Fitting a nanobody to a restriction-modification specificity domain

How does one small binder satisfy oily side chains, hydrogen-bonding loops and charged groups all at once? That was the problem posed by a site on a type I restriction modification DNA specificity domain protein from Bacillota, where tryptophans and isoleucines shared the surface with asparagines and arginines. Covering nonpolar groups generally pays, but polar groups stripped of water need new partners.

The target sequence: MTLTWEQRKLGDCLTERVESMPEGELLSVTINNGIKKFSELGRHDNSNDDKSKYKKVCVGDIAYNSMRMWQGASGYSPYEGIVSPAYTVLSPNSGINSKCLAYQFKLPEMIHTFQINSQGITSDNWNLKYPALSEIEVFVSRNEHEQAQIAEYFEKLDNLITLHQRKLVVYVGGNIDVK

The starting nanobody, a 126-residue VHH: QVQLQESGGGLVQPGSSLRLSCAASGFTFSTYAMHWVRQAPGKGPEWVSIITATGIAANYATSVKGRFSISRDNPSKTLYLQMNSLRPEDSAVYYCARDSDDVPPDSWYEEYFEYRGQGTQVTVSS

Backbone model:
């Protein structure tokens, strides 16, 4: 019986990274595809020429769009790079598997929790900045190895779902008239 | 090509209800959050509501909270806005709009109107 889960504040799991880095790979946080290199998104770079306030992102960080956290606009970063200062960057504290947490942030109960903590502000101010995020509680396995296993499980499910969706699209798109 | 078609507007009395529909095509509807936005004559656009891609969460402008309900049916690629207890100040052209997947936090309003339909008129008059 594995009853090793404990309730922790996100502020005990993650620390805001506020370091500026004026040069590096420009990254974007997407809702559906996690963190991507901006160059791969097929959009013109309209970013500010002055990147003195752009935030450093390290491999293993979580970054999120503070206006869209409740929409799932967060992700684990497999890249070193920079993001606009409008994003929030989180480094994992000791004993925390950030990939596991990033998957947990997408779960319906976490999405609802992020929504509640963004309520009470106007329609144009849905921010969930780090101070408020840091007070949110989450259940985390006490065992970092167990966290890594959970992350691996979700990655396998994501890969399986992606392959199934691509397979379905090919059958529907390419073979709808075969029968 | 993203296409959105609003319907269900009309002329009603205060206190009435209306249900707006938005038919979507040209994109994978189930992967995008959706908005309702309205614009009254001589006024700027006003955000009304948002629903997440899966439909598990929604949010509302203070002016309509408790009276309006946003919903979606992903199999039929249709977005809805149930409007109850209508007031004269709700009179506007109502638009559905697709949320952007990758817009930075500081680019809020521009993205609403880039991917919207032609709108449906709601008039609440005594």
């Amino acid at each position: 019986m594995t009853l090793t889960w404990e309730q922790r504040k996100l502020g005990d799991c993650l620390t805001e990274r506020v370091e500026s880095m004026p040069e590096g790979e420009l990254l974007s946080v997407t809702i559906n595809n996690g963190i991507k290199k901006f160059s791969e998104l097929g959009r013109h770079d309209n970013s500010n020429d002055d990147k003195s306030k752009y935030k450093k992102v390290c491999v293993g960080d979580i970054a999120y769009n503070s206006m869209r956290m409740w929409q799932g606009a967060s992700g684990y970063s497999p890249y070193e790079g920079i993001v606009s200062p409008a994003y929030t960057v989180l480094s994992p504290n000791s004993g925390i598997n950030s990939k596991c947490l990033a998957y947990q942030f997408k779960l319906p109960e976490m999405i609802h929790t992020f929504q509640i903590n963004s309520q009470g502000i106007t329609s144009d101010n849905w921010n969930l900045k780090y101070p408020a995020l840091s007070e949110i509680e989450v259940f985390v396995s006490r065992n970092e190895h167990e966290q890594a296993q959970i992350a691996e499980y979700f990655e396998k499910l994501d890969n399986l779902i992606t392959l199934h969706q691509r397979k379905l699209v090919v059958y529907v798109g390419g073979n709808i008239d075969v029968k | 090509q993203v296409q959105l078609q609003e319907s269900g507007g009309g002329l009603v009395q205060p206190g009435s209800s209306l249900r707006l529909s938005c038919a979507a095509s040209g994109f994978t509807f189930s992967t995008y959050a959706m908005h309702w936005v309205r614009q009254a004559p001589g006024k700027g656009p006003e955000w009304v509501s948002i629903i997440t891609a899966t439909g598990i969460a929604a949010n509302y402008a203070t002016s309509v909270k408790g009276r309006f309900s946003i919903s979606r049916d992903n199999p039929s690629k249709t977005l809805y806005l149930q409007m109850n207890s209508l007031r004269p100040e709700d009179s506007a052209v109502y638009y559905c709009a697709r949320d952007s997947d990758d817009v930075p936090p500081d680019s809020w309003y521009e993205e609403y109107f880039e991917y919207r339909g032609q709108g449906t008129q709601v008039t609440v008059s005594s």

All structures and binding outcomes here were computed, and none was measured. Residues are numbered sequentially along each chain, without an antibody scheme. Every substitution was made in the nanobody, and each step was compared with the current lead, the best design up to that point.

1. Pro105Tyr replaced a proline in CDR3, the third binding loop, that rested against target Asn65, Ala86 and Tyr87. Predicted affinity fell. The variant could not be placed reliably, but the compact proline probably fitted a space that tyrosine could not.

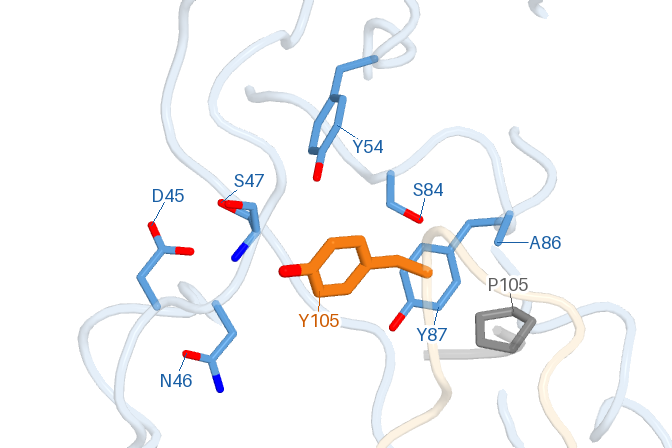
Pro105Tyr laid onto the earlier design's pose near target Ser84, Ala86 and Tyr87, with the old side chain gray, the new one orange and target residues blue. Here and below, any dashes link polar atoms that lie close in one sampled model; the discussion ignores those that don't recur across predictions.

2. Asn59Thr altered a CDR2 residue lying against target Trp70 and Trp126. The modelled interaction got weaker. No dependable binding geometry emerged, though the shorter, branched threonine may have met those rings less well.

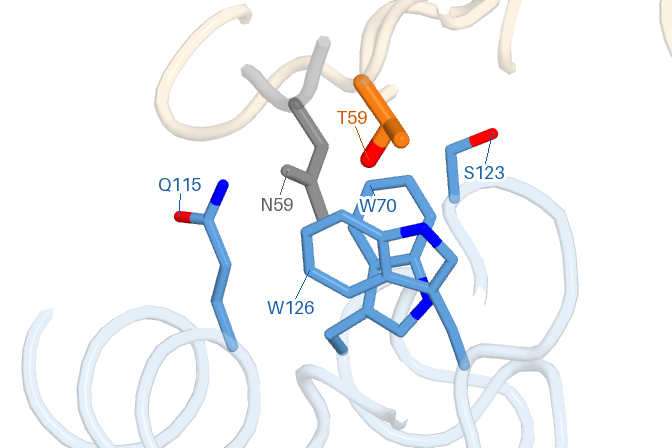
Asn59Thr with target Trp70, Gln115, Ser123 and Trp126.

3. Val103Arg changed a CDR3 residue whose backbone hydrogen-bonded to target Asn65. Predicted binding was about the same, so valine stayed. Arginine kept that bond and formed a salt bridge with target Asp124, while nanobody Asp101 gained contact with target Thr30. However, the arginine also lay against target Arg68, where repulsion may have cancelled the gains.

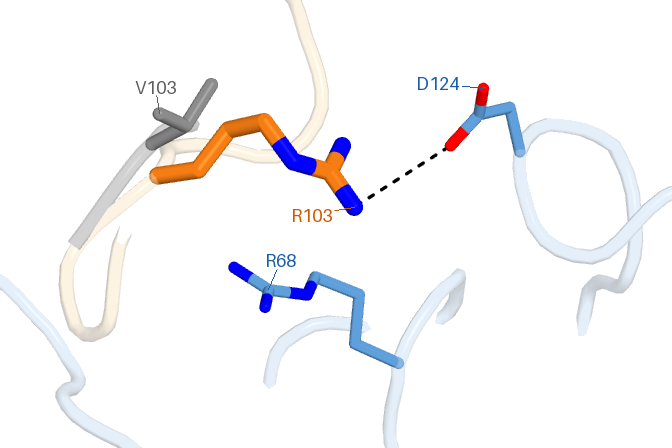
Val103Arg with target Arg68 and Asp124.

4. Pro105Thr put a small polar residue in place of the proline beside target Asn65, Ala86 and Tyr87. This was predicted to be damaging, and the pose was uncertain. With both a large and a small replacement losing, proline's ring shape or backbone restraint seemed to matter.

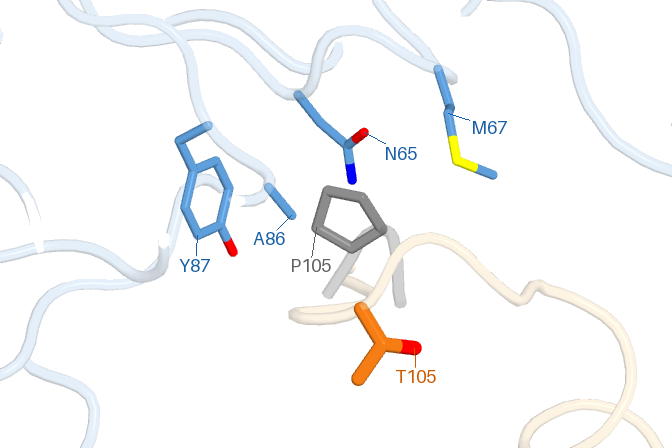
Pro105Thr with target Asn65, Met67, Ala86 and Tyr87.

5. Asp101Asn neutralized a CDR3 residue hydrogen-bonded to target Ile31 and Asn32. Predicted binding was weaker. Swapping an acceptor oxygen for a donor group may have unsettled those bonds in this design, but there was no trustworthy structure to check.

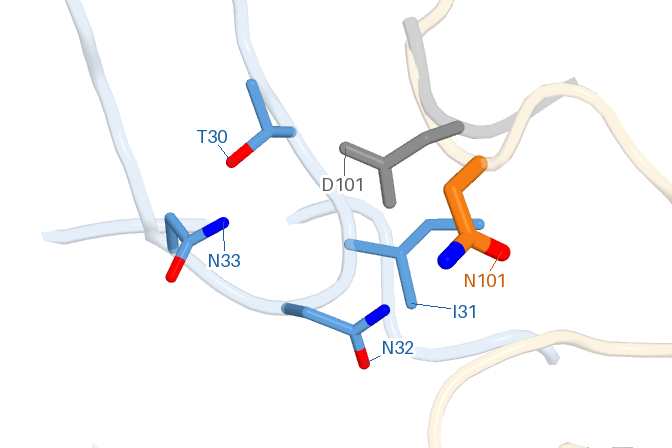
Asp101Asn beside target Thr30, Ile31, Asn32 and Asn33.

6. Ser100Asp + Trp108Arg changed two CDR3 residues that grazed target Arg68, with the serine also brushing target Ile31. The variant was expected to be a weaker binder. Its placement was unresolved, and neither substitution could be blamed alone.

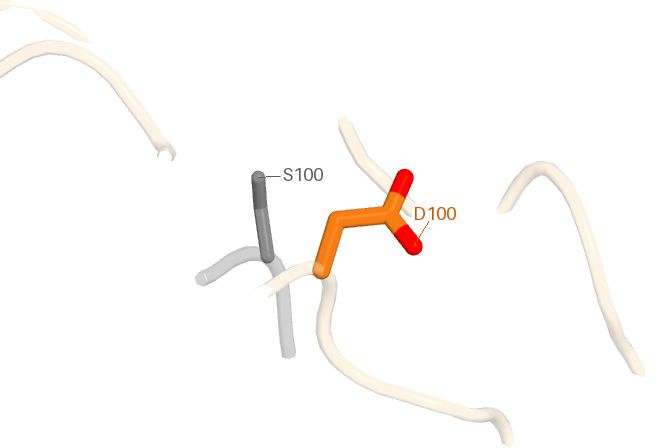
Ser100Asp, with no target residue close enough to draw.

7. Pro104Thr replaced a CDR3 proline in faint contact with target Arg43, Asn65 and Tyr87. Predicted affinity dropped, with no convincing pose. Such light contacts hardly explained the loss, which may have reflected a change in loop shape.

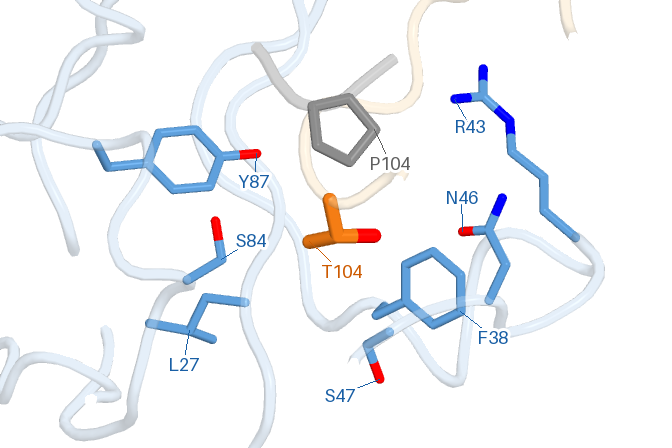
Pro104Thr near target Phe38, Arg43 and Tyr87.

8. Thr31Asn + Val103Tyr altered CDR1 and CDR3 residues whose backbones hydrogen-bonded to target Asn32 and Asn65, respectively. Together they weakened the modelled interaction. The complex was too uncertain to interpret, and the two effects could not be separated.

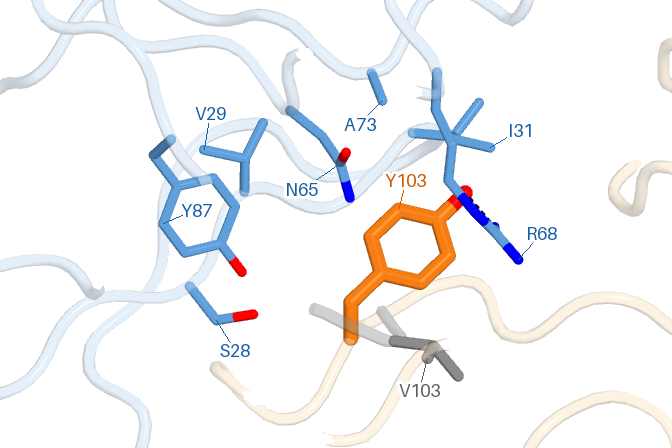
Val103Tyr near target Ile31, Asn65, Arg68 and Tyr87.

9. Thr52Ile changed a CDR2 residue that leaned on target Trp70. Predicted affinity rose, and this variant replaced the starting design as the current lead. Isoleucine touched both Trp70 and Gln71 of the target, suggesting that a larger nonpolar side chain covered this patch more fully.

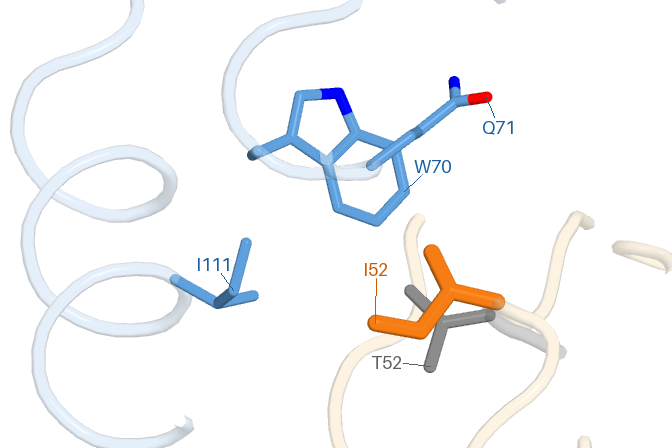
Thr52Ile with target Trp70, Gln71 and Ile111.

10. Thr31Lys added a charge to the CDR1 residue whose backbone bonded to target Asn32. It was predicted to be tolerated, without a gain, and was not kept. The bond survived, plausibly because it needed no particular side chain, although nanobody Asp102 lost a backbone hydrogen bond to target Arg43.

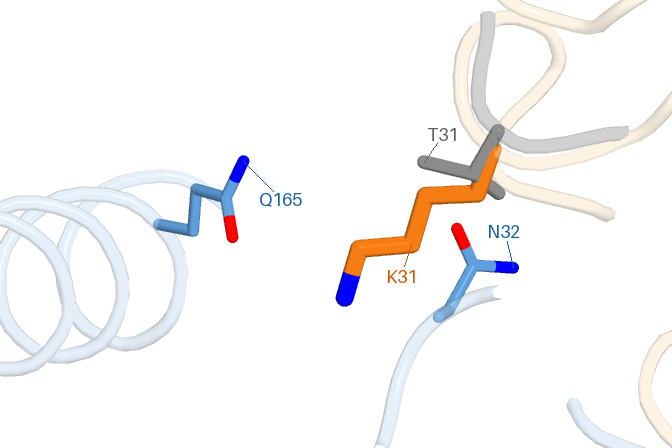
Thr31Lys with target Asn32 and Gln165.

11. Ile52Val trimmed a carbon from the side chain lying against target Trp70 and Gln71. Weaker predicted binding followed. Valine still reached both residues, so the difference probably lay in how snugly it filled the space.

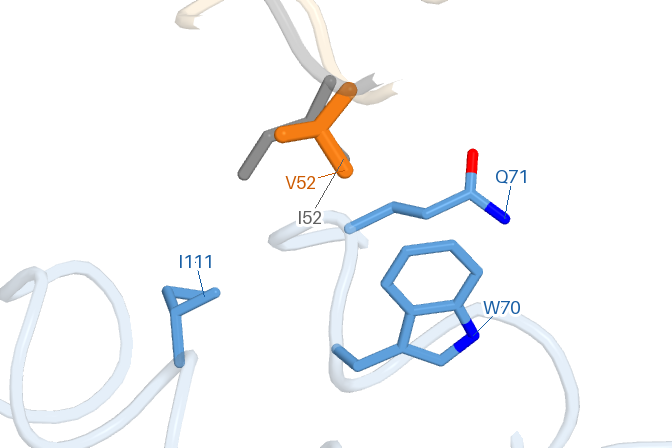
Ile52Val with target Trp70, Gln71 and Ile111.

12. Val103Pro replaced a valine that, in the current lead, touched target Arg68 and bonded through its backbone to target Asn65. The substitution was predicted to be advantageous and was carried forward. Proline kept both contacts and added target Ile31, while nanobody Asp101 gained a hydrogen bond to target Asn33. Three consecutive prolines may also have stiffened CDR3 in a suitable shape.

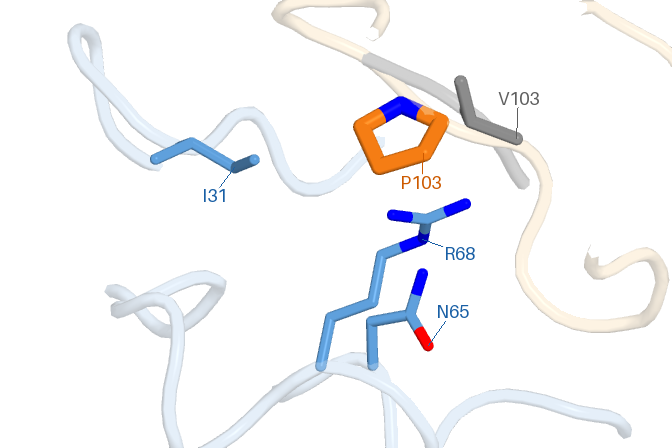
Val103Pro with target Ile31, Asn65 and Arg68.

13. Ile52Glu put an acid where isoleucine met target Trp70 and Gln71. The modelled interaction got weaker. Glutamate retained those neighbours and even reached target Ile111, but holding a charge against this largely nonpolar patch likely cost more than the extra contact returned.

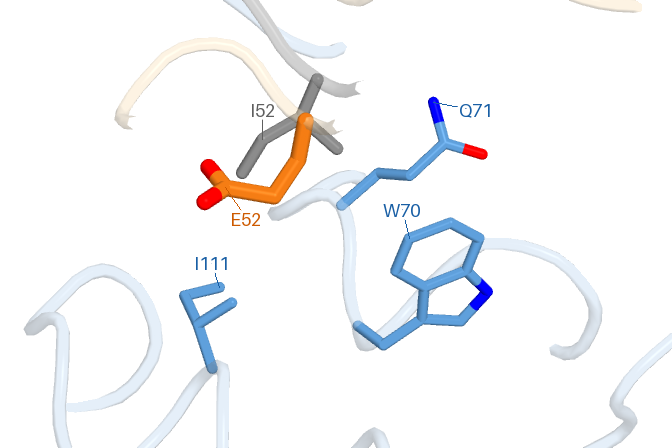
Ile52Glu with target Trp70, Gln71 and Ile111.

14. Ala53Gly + Tyr109Lys changed a CDR2 alanine with no consistent target contact and a CDR3 tyrosine that skimmed target Asp124. Predicted binding was stronger, and both joined the current lead. Neither new residue engaged the target steadily, though nanobody Trp108 now settled against target Met67. The benefit may have been indirect and could not be assigned to either substitution.

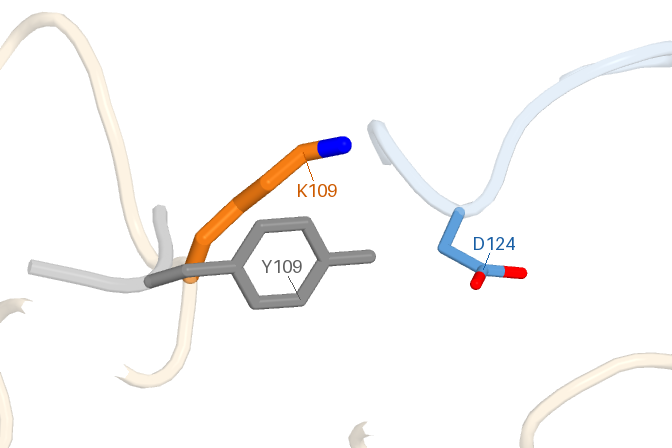
Tyr109Lys with target Asp124.

15. Asp101Asn + Pro104Ser altered the aspartate bonded to target Ile31, Asn32 and Asn33, and a proline just touching target Asn65. Predicted affinity held roughly level, and the pair was not adopted. Asparagine preserved the hydrogen bonds, and serine remained peripheral. Nanobody Lys109 gained a salt bridge to target Asp124, and nanobody Trp108 a backbone hydrogen bond to target Arg68. These additions, the serine or the improved lead might explain the contrast with step 5.

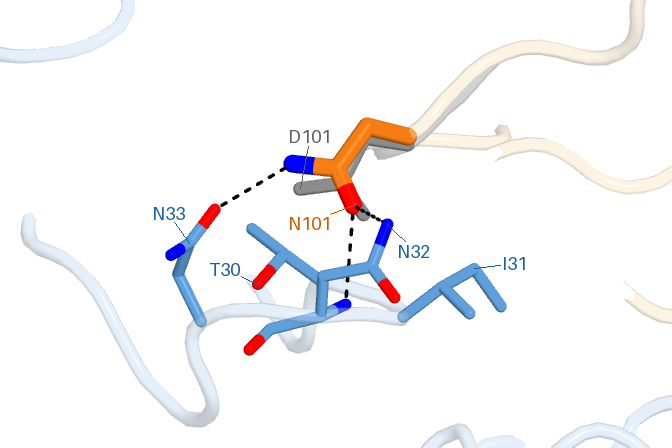
Asp101Asn beside target Thr30, Ile31, Asn32 and Asn33.

16. Pro103Tyr exchanged the proline nestled against target Ile31 and Arg68 for an aromatic residue. Predicted affinity fell sharply. Tyrosine kept the Arg68 contact but lost Ile31, although nanobody Asp101 gained a hydrogen bond to that residue's backbone. Since flexible arginine had been tolerated in place of valine, the likely trouble was a broad, rigid ring combined with the loss of proline's restraint.

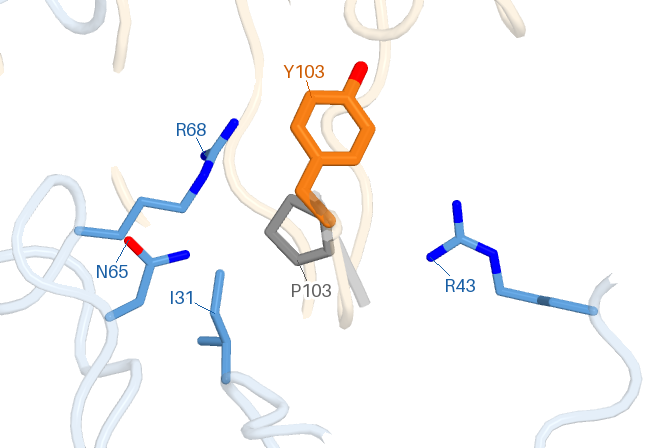
Pro103Tyr with target Ile31, Arg43, Asn65 and Arg68.

17. Pro103Tyr + Trp108Lys replaced both the proline against target Ile31 and Arg68 and the tryptophan against target Met67 and Trp126. The result was expected to be a far weaker binder than the current lead. Tyrosine made only a backbone hydrogen bond to target Asn65, and lysine found no lasting partner. Nanobody Trp47 and Asp101 picked up contacts, but hydrogen bonds to target Ser28 and Asn33 disappeared. Lost packing probably contributed, though the lysine's share was unclear because Pro103Tyr was already so costly alone.

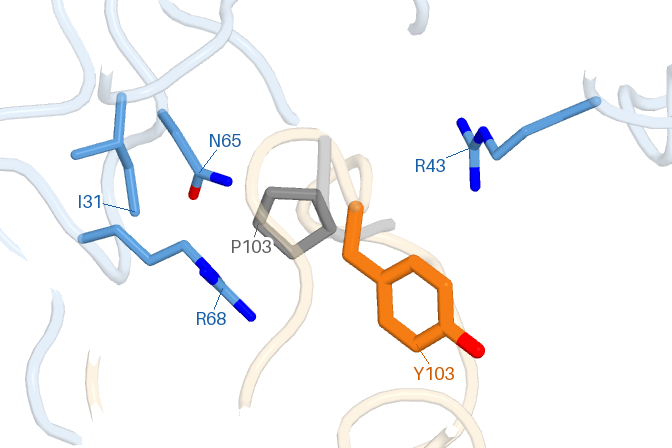
Pro103Tyr in the double variant, with target Ile31, Arg43, Asn65 and Arg68.

The best design overall came from step 14 and carried Thr52Ile + Ala53Gly + Val103Pro + Tyr109Lys. Its predicted binding was far stronger than that of the start, and its interface was modelled with confidence.

The final sequence: QVQLQESGGGLVQPGSSLRLSCAASGFTFSTYAMHWVRQAPGKGPEWVSIIIGTGIAANYATSVKGRFSISRDNPSKTLYLQMNSLRPEDSAVYYCARDSDDPPPDSWKEEYFEYRGQGTQVTVSS

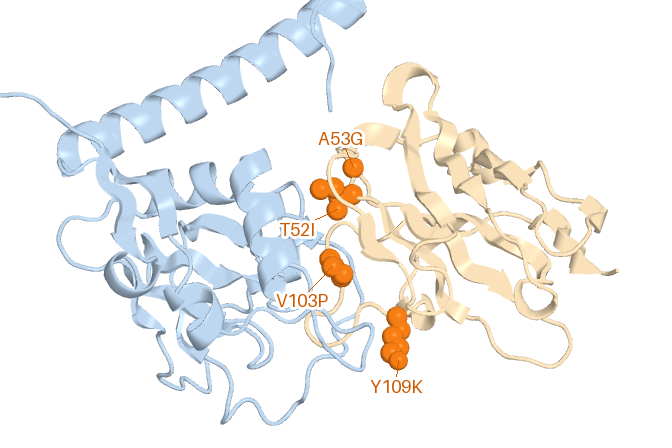
The whole final complex, with the target pale blue, the nanobody pale orange and side chains that differ from the start as orange spheres.

What did this target want from a binder? Around target Trp70, the predictions favored mostly nonpolar cover, supplied by nanobody Ile50, Ile52 and Ala57. Isoleucine at 52 outranked threonine, valine and glutamate. Nanobody Asn59, preferred to threonine, spanned target Trp70 and Trp126, and framework Trp47 also met the latter. Nanobody Ile56 lay against target Pro108 and Ile111, and the backbone of nanobody Ala58 bonded to target Gln115, though neither position was varied.

Along the target's loops, the predictions favored polar partners and a proline-rich CDR3. Nanobody Asp99 and Asp102, also never varied, paired with target Arg68 and Arg43, respectively. Position 101 supplied hydrogen bonds to target Ile31 through Asn33, with aspartate the safer choice. Prolines were preferred at 103, against target Ile31 and Arg68, and at 105, against target Ala86 and Tyr87, while nanobody Trp108 covered target Met67 and Trp126. Nanobody Gly53 and Lys109 were favored as a pair. The clearest things to avoid in the binder, according to the predictions, were a smaller or acidic side chain at 52, tyrosine at 103 and giving up the proline at 105.